Engineer: The target is Protein yippee-like, from Saccharomycetales.

Target sequence: MGVQFNKYLSGSQIYCCKNCRTHLAFDHDVESRDFTGVLGKAYLITYLVNVTFGPLETRPMMTGEFQVRDVACRFCSKNVGWIYVESFKSSEKYKVGKYILETRAIDTIRG

Starting minibinder: GLAMELLNDPEEMLRKLDEYQSEMASEVMEAMANGEPDAAEKMRKYERYKPIFAKYRRMLLRKLREQQ

Co-folded model of the target and the binder:
Amino acid sequence: MGVQFNKYLSGSQIYCCKNCRTHLAFDHDVESRDFTGVLGKAYLITYLVNVTFGPLETRPMMTGEFQVRDVACRFCSKNVGWIYVESFKSSEKYKVGKYILETRAIDTIRG
Amino acid sequence: GLAMELLNDPEEMLRKLDEYQSEMASEVMEAMANGEPDAAEKMRKYERYKPIFAKYRRMLLRKLREQQ
């Protein structure tokens, strides 16, 4: 228990909105750093906090067609990524319910 | 919490789920950033709930898709 919890806190980092510093995510929720978003490098991440959702859209991507909603910082409205709502390709369904976080939209806060 | 009021509208249910998870996650993030002594306990509680939130979010997103 203590060792496992220290793993989460050791080197713990929080991502915040680059524009307004609102907290958006835990670094340890990042699942993959090998994604590309609209602004360049992006993370596949299991949850974003303090965000709002845009309209449901069907969007073609390199790996297939997805239903997504754009995700923005709740306090300043800057776009920070999207949520995958649905995939029409079974090999891509693991993304459903997860987020893309644009690395150019964030800064890191260290404890 | 996620009481009976959430039953009739998947979009409202998703909004309330997100509000609840965001409040819990934000409390943990503030405790970590400020070096508060109860940060560890708050993180343990949040980590227990995270997979439950993920399951319900996935179900709700699917329901919203089915209504479109």

Analyst: Every structure and outcome here is computed, with designs judged by predicted interface scores rather than measured affinities.

Engineer: How does the first round go, with binder mutations A25V and Q68M?

Analyst: Predicted binding is weaker, so the starting design remains the baseline. Originally, binder A25 rests against target V49, and Q68 against target L56. The variant cannot be placed reliably on the target. Valine may crowd a tight spot, but neither mutation is tested alone.

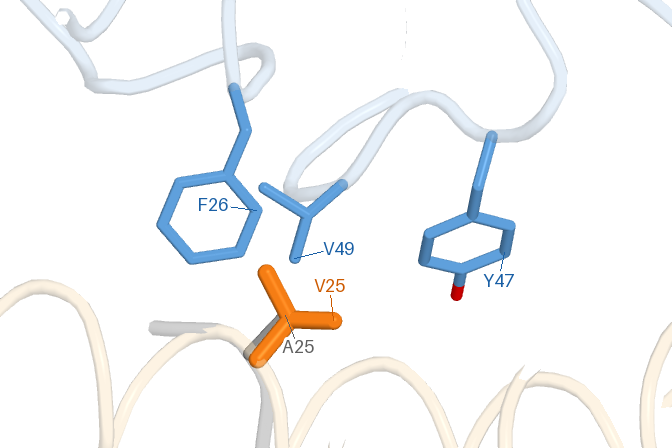
A25V near target F26, Y47 and V49, with the old side chain gray, the new one orange and target residues blue. Each close-up shows one of several predicted models, with close polar atoms joined by dashes; some don't hold up in repeat predictions, and the text doesn't count them.

Engineer: What about R57F, in the second helix?

Analyst: It is far superior by the score and becomes the baseline. Arginine lies against target Y47, whereas phenylalanine meets target F53, as binder L14 now does too. Binder D18 and Q21 leave target Y47, gaining a salt bridge to target R74 and packing against target V49, respectively. An aromatic ring probably suits this hydrophobic patch better than a charge.

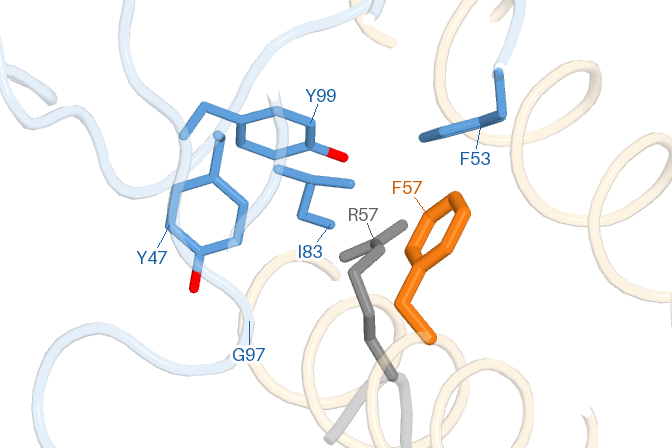
R57F beside target Y47, F53 and Y99.

Engineer: And A40I, on the same helix?

Analyst: Predicted binding is essentially unchanged, so alanine stays. Isoleucine settles against target F5 and L9, which alanine only grazes, but binder M43 loses its contact with F5. The gain and loss may cancel.

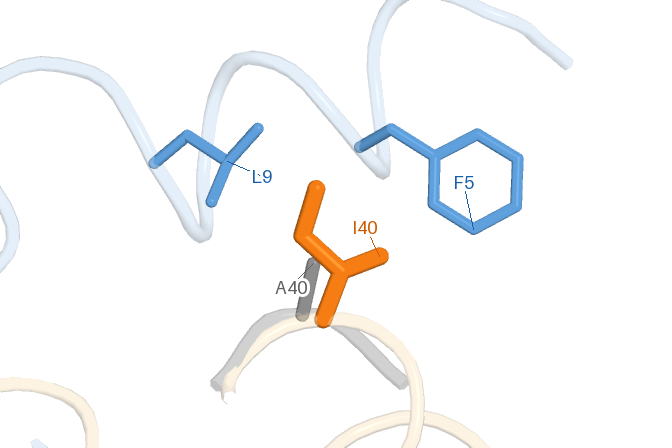
A40I beside target F5 and L9.

Engineer: What happens with L61F, L64M and R65E together?

Analyst: They underperform in silico and are dropped. Binder F61 adds target F53 to leucine's partners, target I83 and V85, and M64 makes fuller contact with target R69. However, E65 gives up arginine's packing against target L56, Q67, V85 and E86, and puts a negative charge near E86. That repulsion may outweigh the added packing, though the mutations are not separated.

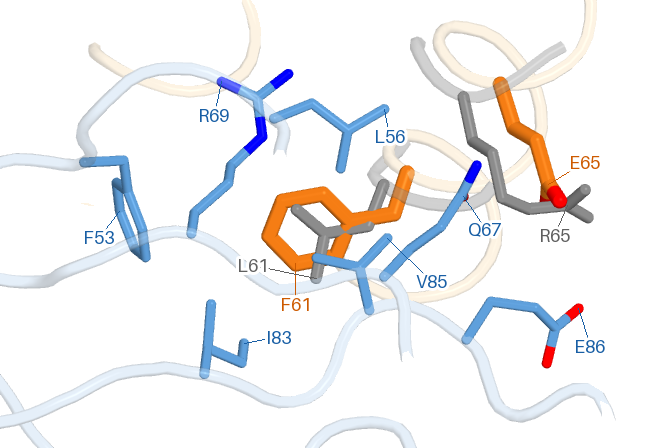
R65E and L61F near target F53, V85 and E86.

Engineer: How about D18Q with R65A?

Analyst: Predicted binding is stronger, and both enter the baseline. In the first helix, Q18 still touches target F53 but trades aspartate's salt bridge with target R74 for a hydrogen bond to the target's L48 backbone and packing against its V51. Binder A65 only skims the surface arginine covered. Glutamine's longer, neutral side chain plausibly helps, but the credit belongs to the pair.

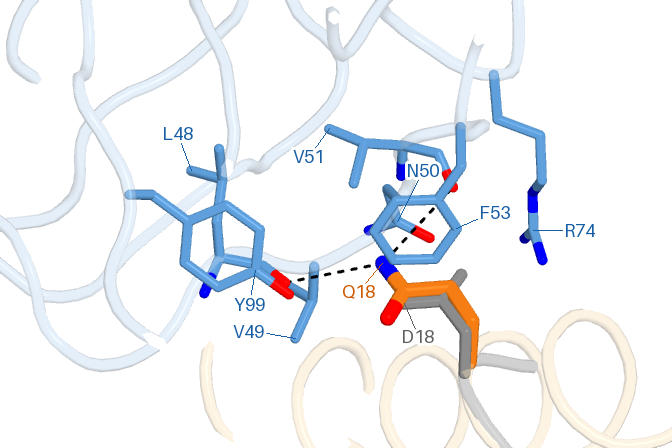
D18Q among target L48, V51, F53 and R74.

Engineer: What does A40I do on this baseline?

Analyst: It is about level by the score and is not kept. Isoleucine again reaches target F5 and L9, where alanine just brushes L9. Meanwhile, binder M32 loses target S12 and I14, and binder A54 loses target Y47, perhaps offsetting the gain.

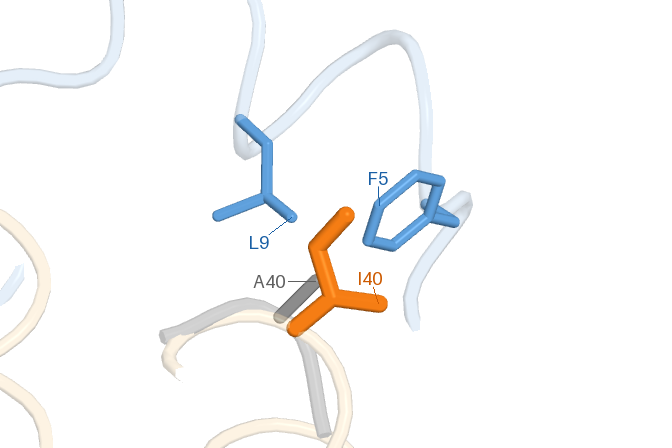
A40I with target F5 and L9.

Engineer: Suppose a round combines Y20W, S22N and A40I?

Analyst: Predicted binding is about the same, so the baseline holds. Neither aromatic at binder position 20 steadily touches the target. N22, like serine, lies against target N50 and hydrogen-bonds to its backbone, while I40 meets target F5 and L9. Binder R62 gains a salt bridge to target E86, but binder E11 loses one to target R69, and Q18 lets go of target L48 and V51.

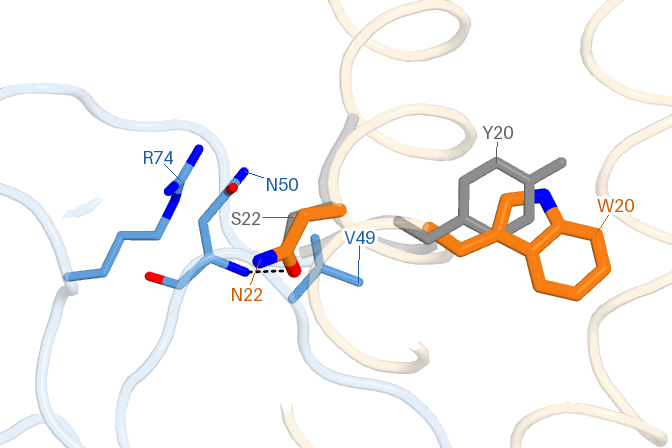
S22N and Y20W with target V49, N50 and R74.

Engineer: And S22N, V28A and A40I?

Analyst: This combination outperforms the baseline in silico, and all three carry forward. The local contacts don't explain why: N22 keeps serine's interactions, A28 largely withdraws from target F26, and I40 only grazes target L9. Elsewhere, binder L61 gains target F53, and R62 pairs with target E86, though near the like-charged target K93. Binder E11 loses its salt bridge, and Q18 now bonds to the target backbone at V51 rather than L48. The helices may sit a little differently, with no single mutation clearly responsible.

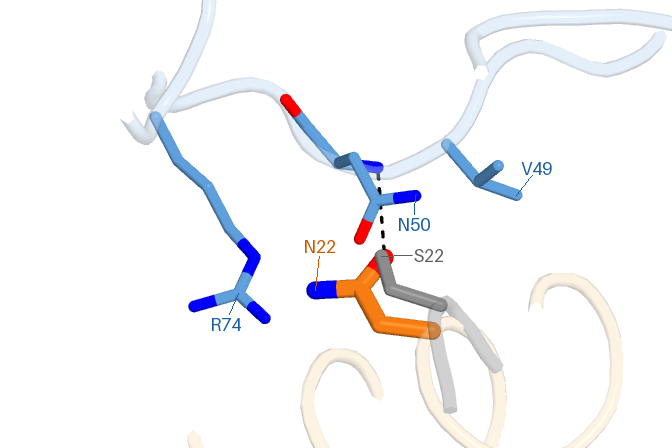
S22N beside target V49, N50 and R74.

Engineer: What does Q18E do?

Analyst: Predicted binding is much weaker, so glutamine stays. Glutamate still touches target F53, but the hydrogen bond to the target's V51 backbone disappears, as does binder L14's contact with F53. Glutamine's amide can donate a hydrogen bond and a charged carboxylate cannot, which likely matters here.

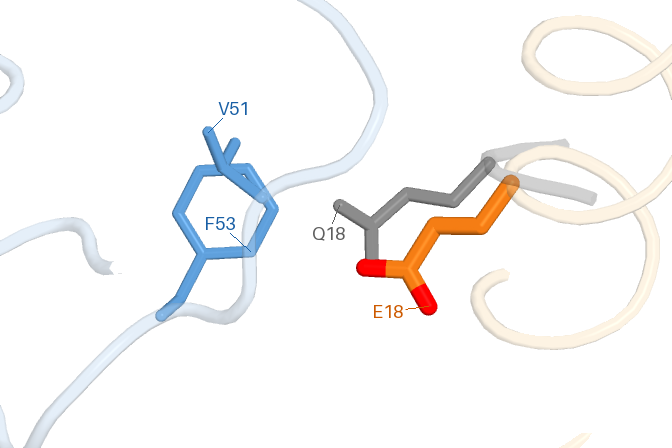
Q18E beside target V51 and F53.

Engineer: How do A3S, Q18D and A65R fare?

Analyst: They are inferior by the score and are discarded. Binder position 3, in a loop, has no steady target contact either way. R65 keeps target L56 and adds a hydrogen bond to target Q67, but D18 loses the backbone bond. Target F53 loses binder residues 14, 18 and 61 while regaining F57. Those losses may dominate.

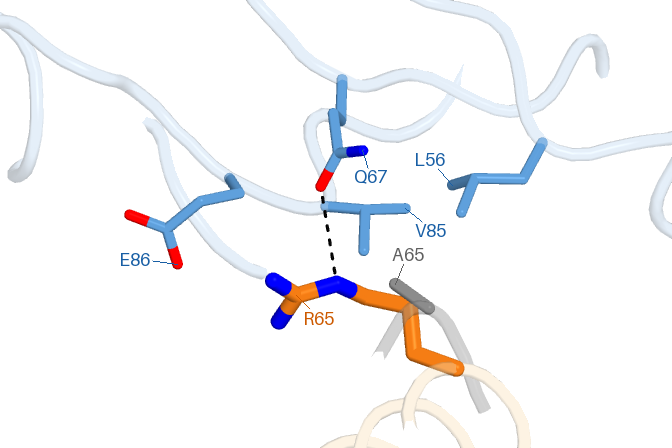
A65R near target L56, Q67 and E86.

Engineer: What about R62M alone?

Analyst: It underperforms in silico, so arginine remains. Methionine hardly reaches target V85 and E86, and cannot form arginine's salt bridge with E86. That bridge seems worth more than relief from the nearby positive charge of target K93.

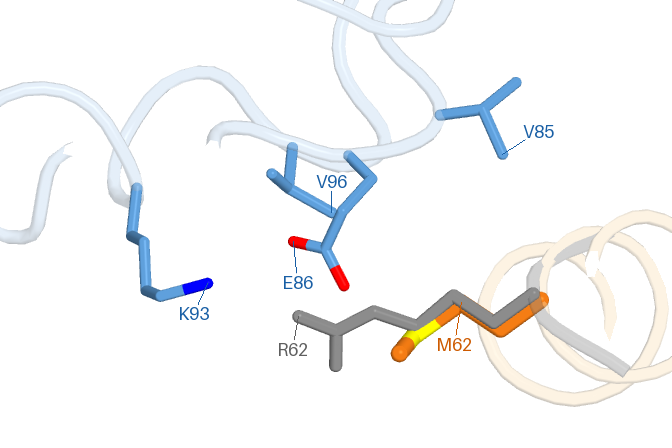
R62M near target V85, E86 and K93.

Engineer: And K50I, midway along the second helix?

Analyst: It is far inferior by the score, and lysine is retained. Binder K50 forms a salt bridge with target D29 and leans on target Y47; with isoleucine, no dependable binding arrangement emerges. A short, branched hydrocarbon presumably cannot replace lysine's reach and charge.

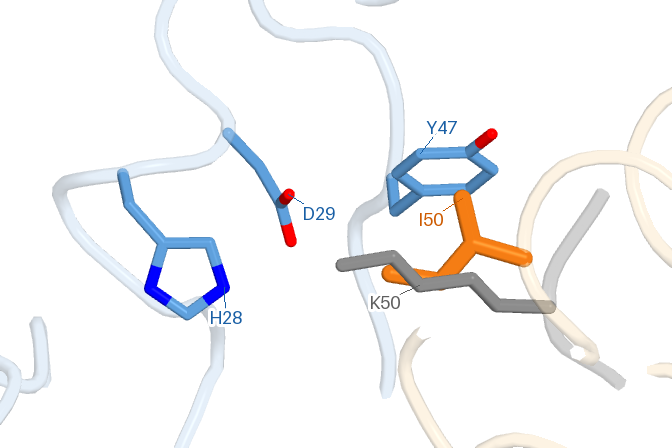
K50I laid onto the earlier design's pose, near target H28, D29 and Y47.

Engineer: How does Q18L compare?

Analyst: Predicted binding is far weaker, leaving the baseline unchanged. Leucine preserves packing against target F53 but has no polar group to bond with the target's V51 backbone. Together with Q18E, this suggests that neither packing nor similar shape substitutes for the amide.

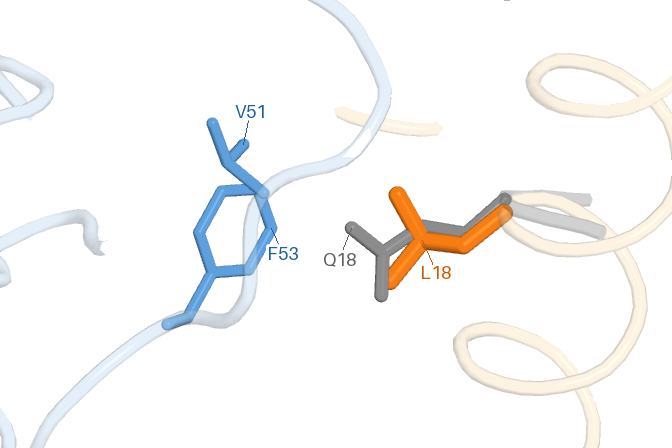
Q18L beside target V51 and F53.

Engineer: What comes of Q18R, I40R and K50E?

Analyst: They underperform heavily in silico, and none is kept. The complex is too uncertain to assign new contacts. Binder E50 would replace a salt bridge to target D29 with repulsion, R18 removes the amide bonded to target V51, and R40 would bring charge toward target L9. Any of these could contribute.

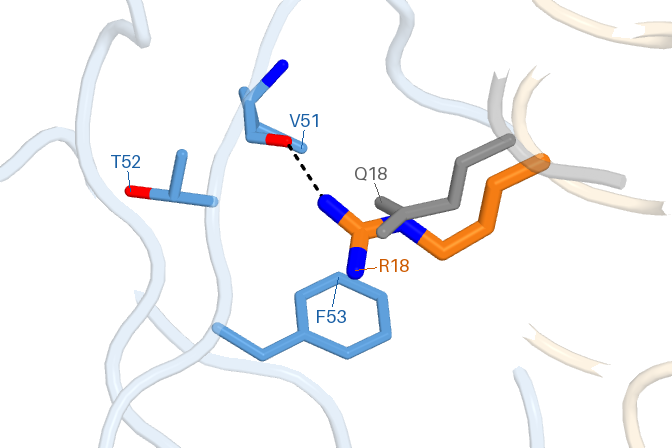
Q18R near target V51, T52 and F53.

Engineer: What about A3P with N22S?

Analyst: The pair is far inferior by the score and is set aside. Binder position 3 still has no steady partner, and S22 keeps asparagine's contacts with target N50, so neither site explains the drop. Binder E11 and Q18 recover earlier contacts, while A54 loses target Y47 and L61 loses target F53. Either mutation might shift how the binder sits.

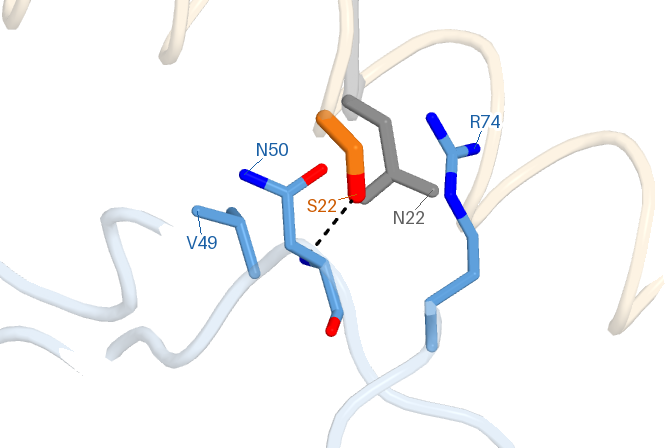
N22S beside target V49, N50 and R74.

Engineer: And N22S with F57R?

Analyst: Predicted binding is much weaker, and the baseline stands. Before the change, N22 bonds to the target's N50 backbone and F57 only brushes target Y99; afterward, the binder has no reliable placement. The result fits the earlier preference for phenylalanine, but its light contact doesn't explain the loss, and N22S may contribute.

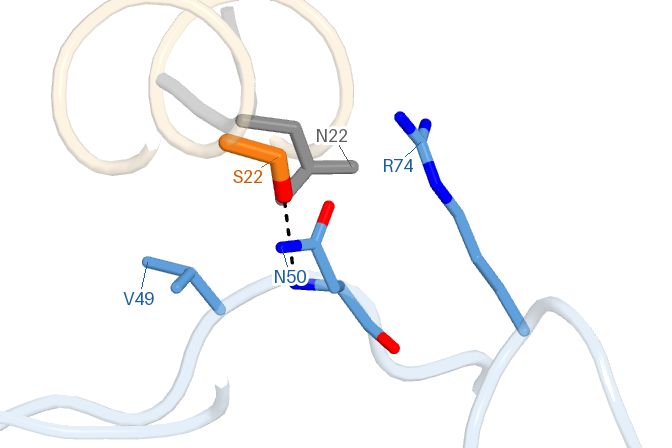
N22S with target V49, N50 and R74.

Engineer: Which design is best overall?

Analyst: The one from round eight, carrying D18Q, S22N, V28A, A40I, R57F and R65A. Its predicted binding is far stronger than the starting design's, and its interface is confidently modelled.

Final sequence: GLAMELLNDPEEMLRKLQEYQNEMASEAMEAMANGEPDAIEKMRKYERYKPIFAKYFRMLLRKLAEQQ

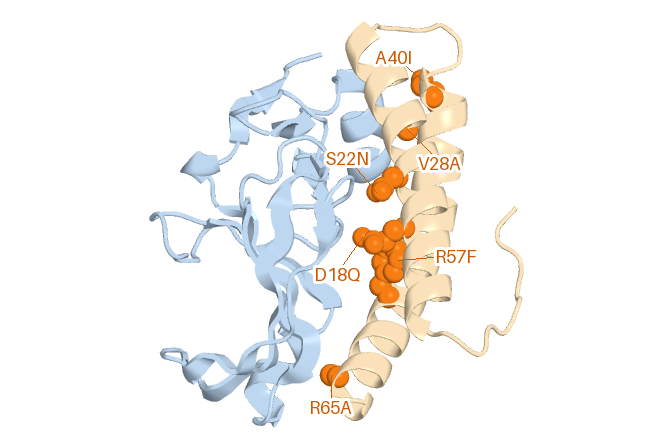
The final complex, with the target pale blue, the binder pale orange and side chains that differ from the start as orange spheres.

Engineer: So what does this target want from a binder?

Analyst: The predictions favor two helices covering hydrophobic patches, with well-placed polar anchors. Binder L14, Q18 and L61 gather around target F53. Binder M29, M43 and Y46 cover target F26, though no mutation tests those three.

Single mutations support phenylalanine over arginine at binder position 57, a neutral amide at 18 to bond with the target backbone, and long positive side chains at 50 and 62, facing target D29 and E86. Asparagine at 22 and alanine at 25 and 65 look preferable, but only from combined mutations.

The predictions argue against charged or purely hydrophobic replacements for binder Q18, and against giving up either of those salt bridges. Extra bulk alone at binder position 40 adds contacts without a predicted gain.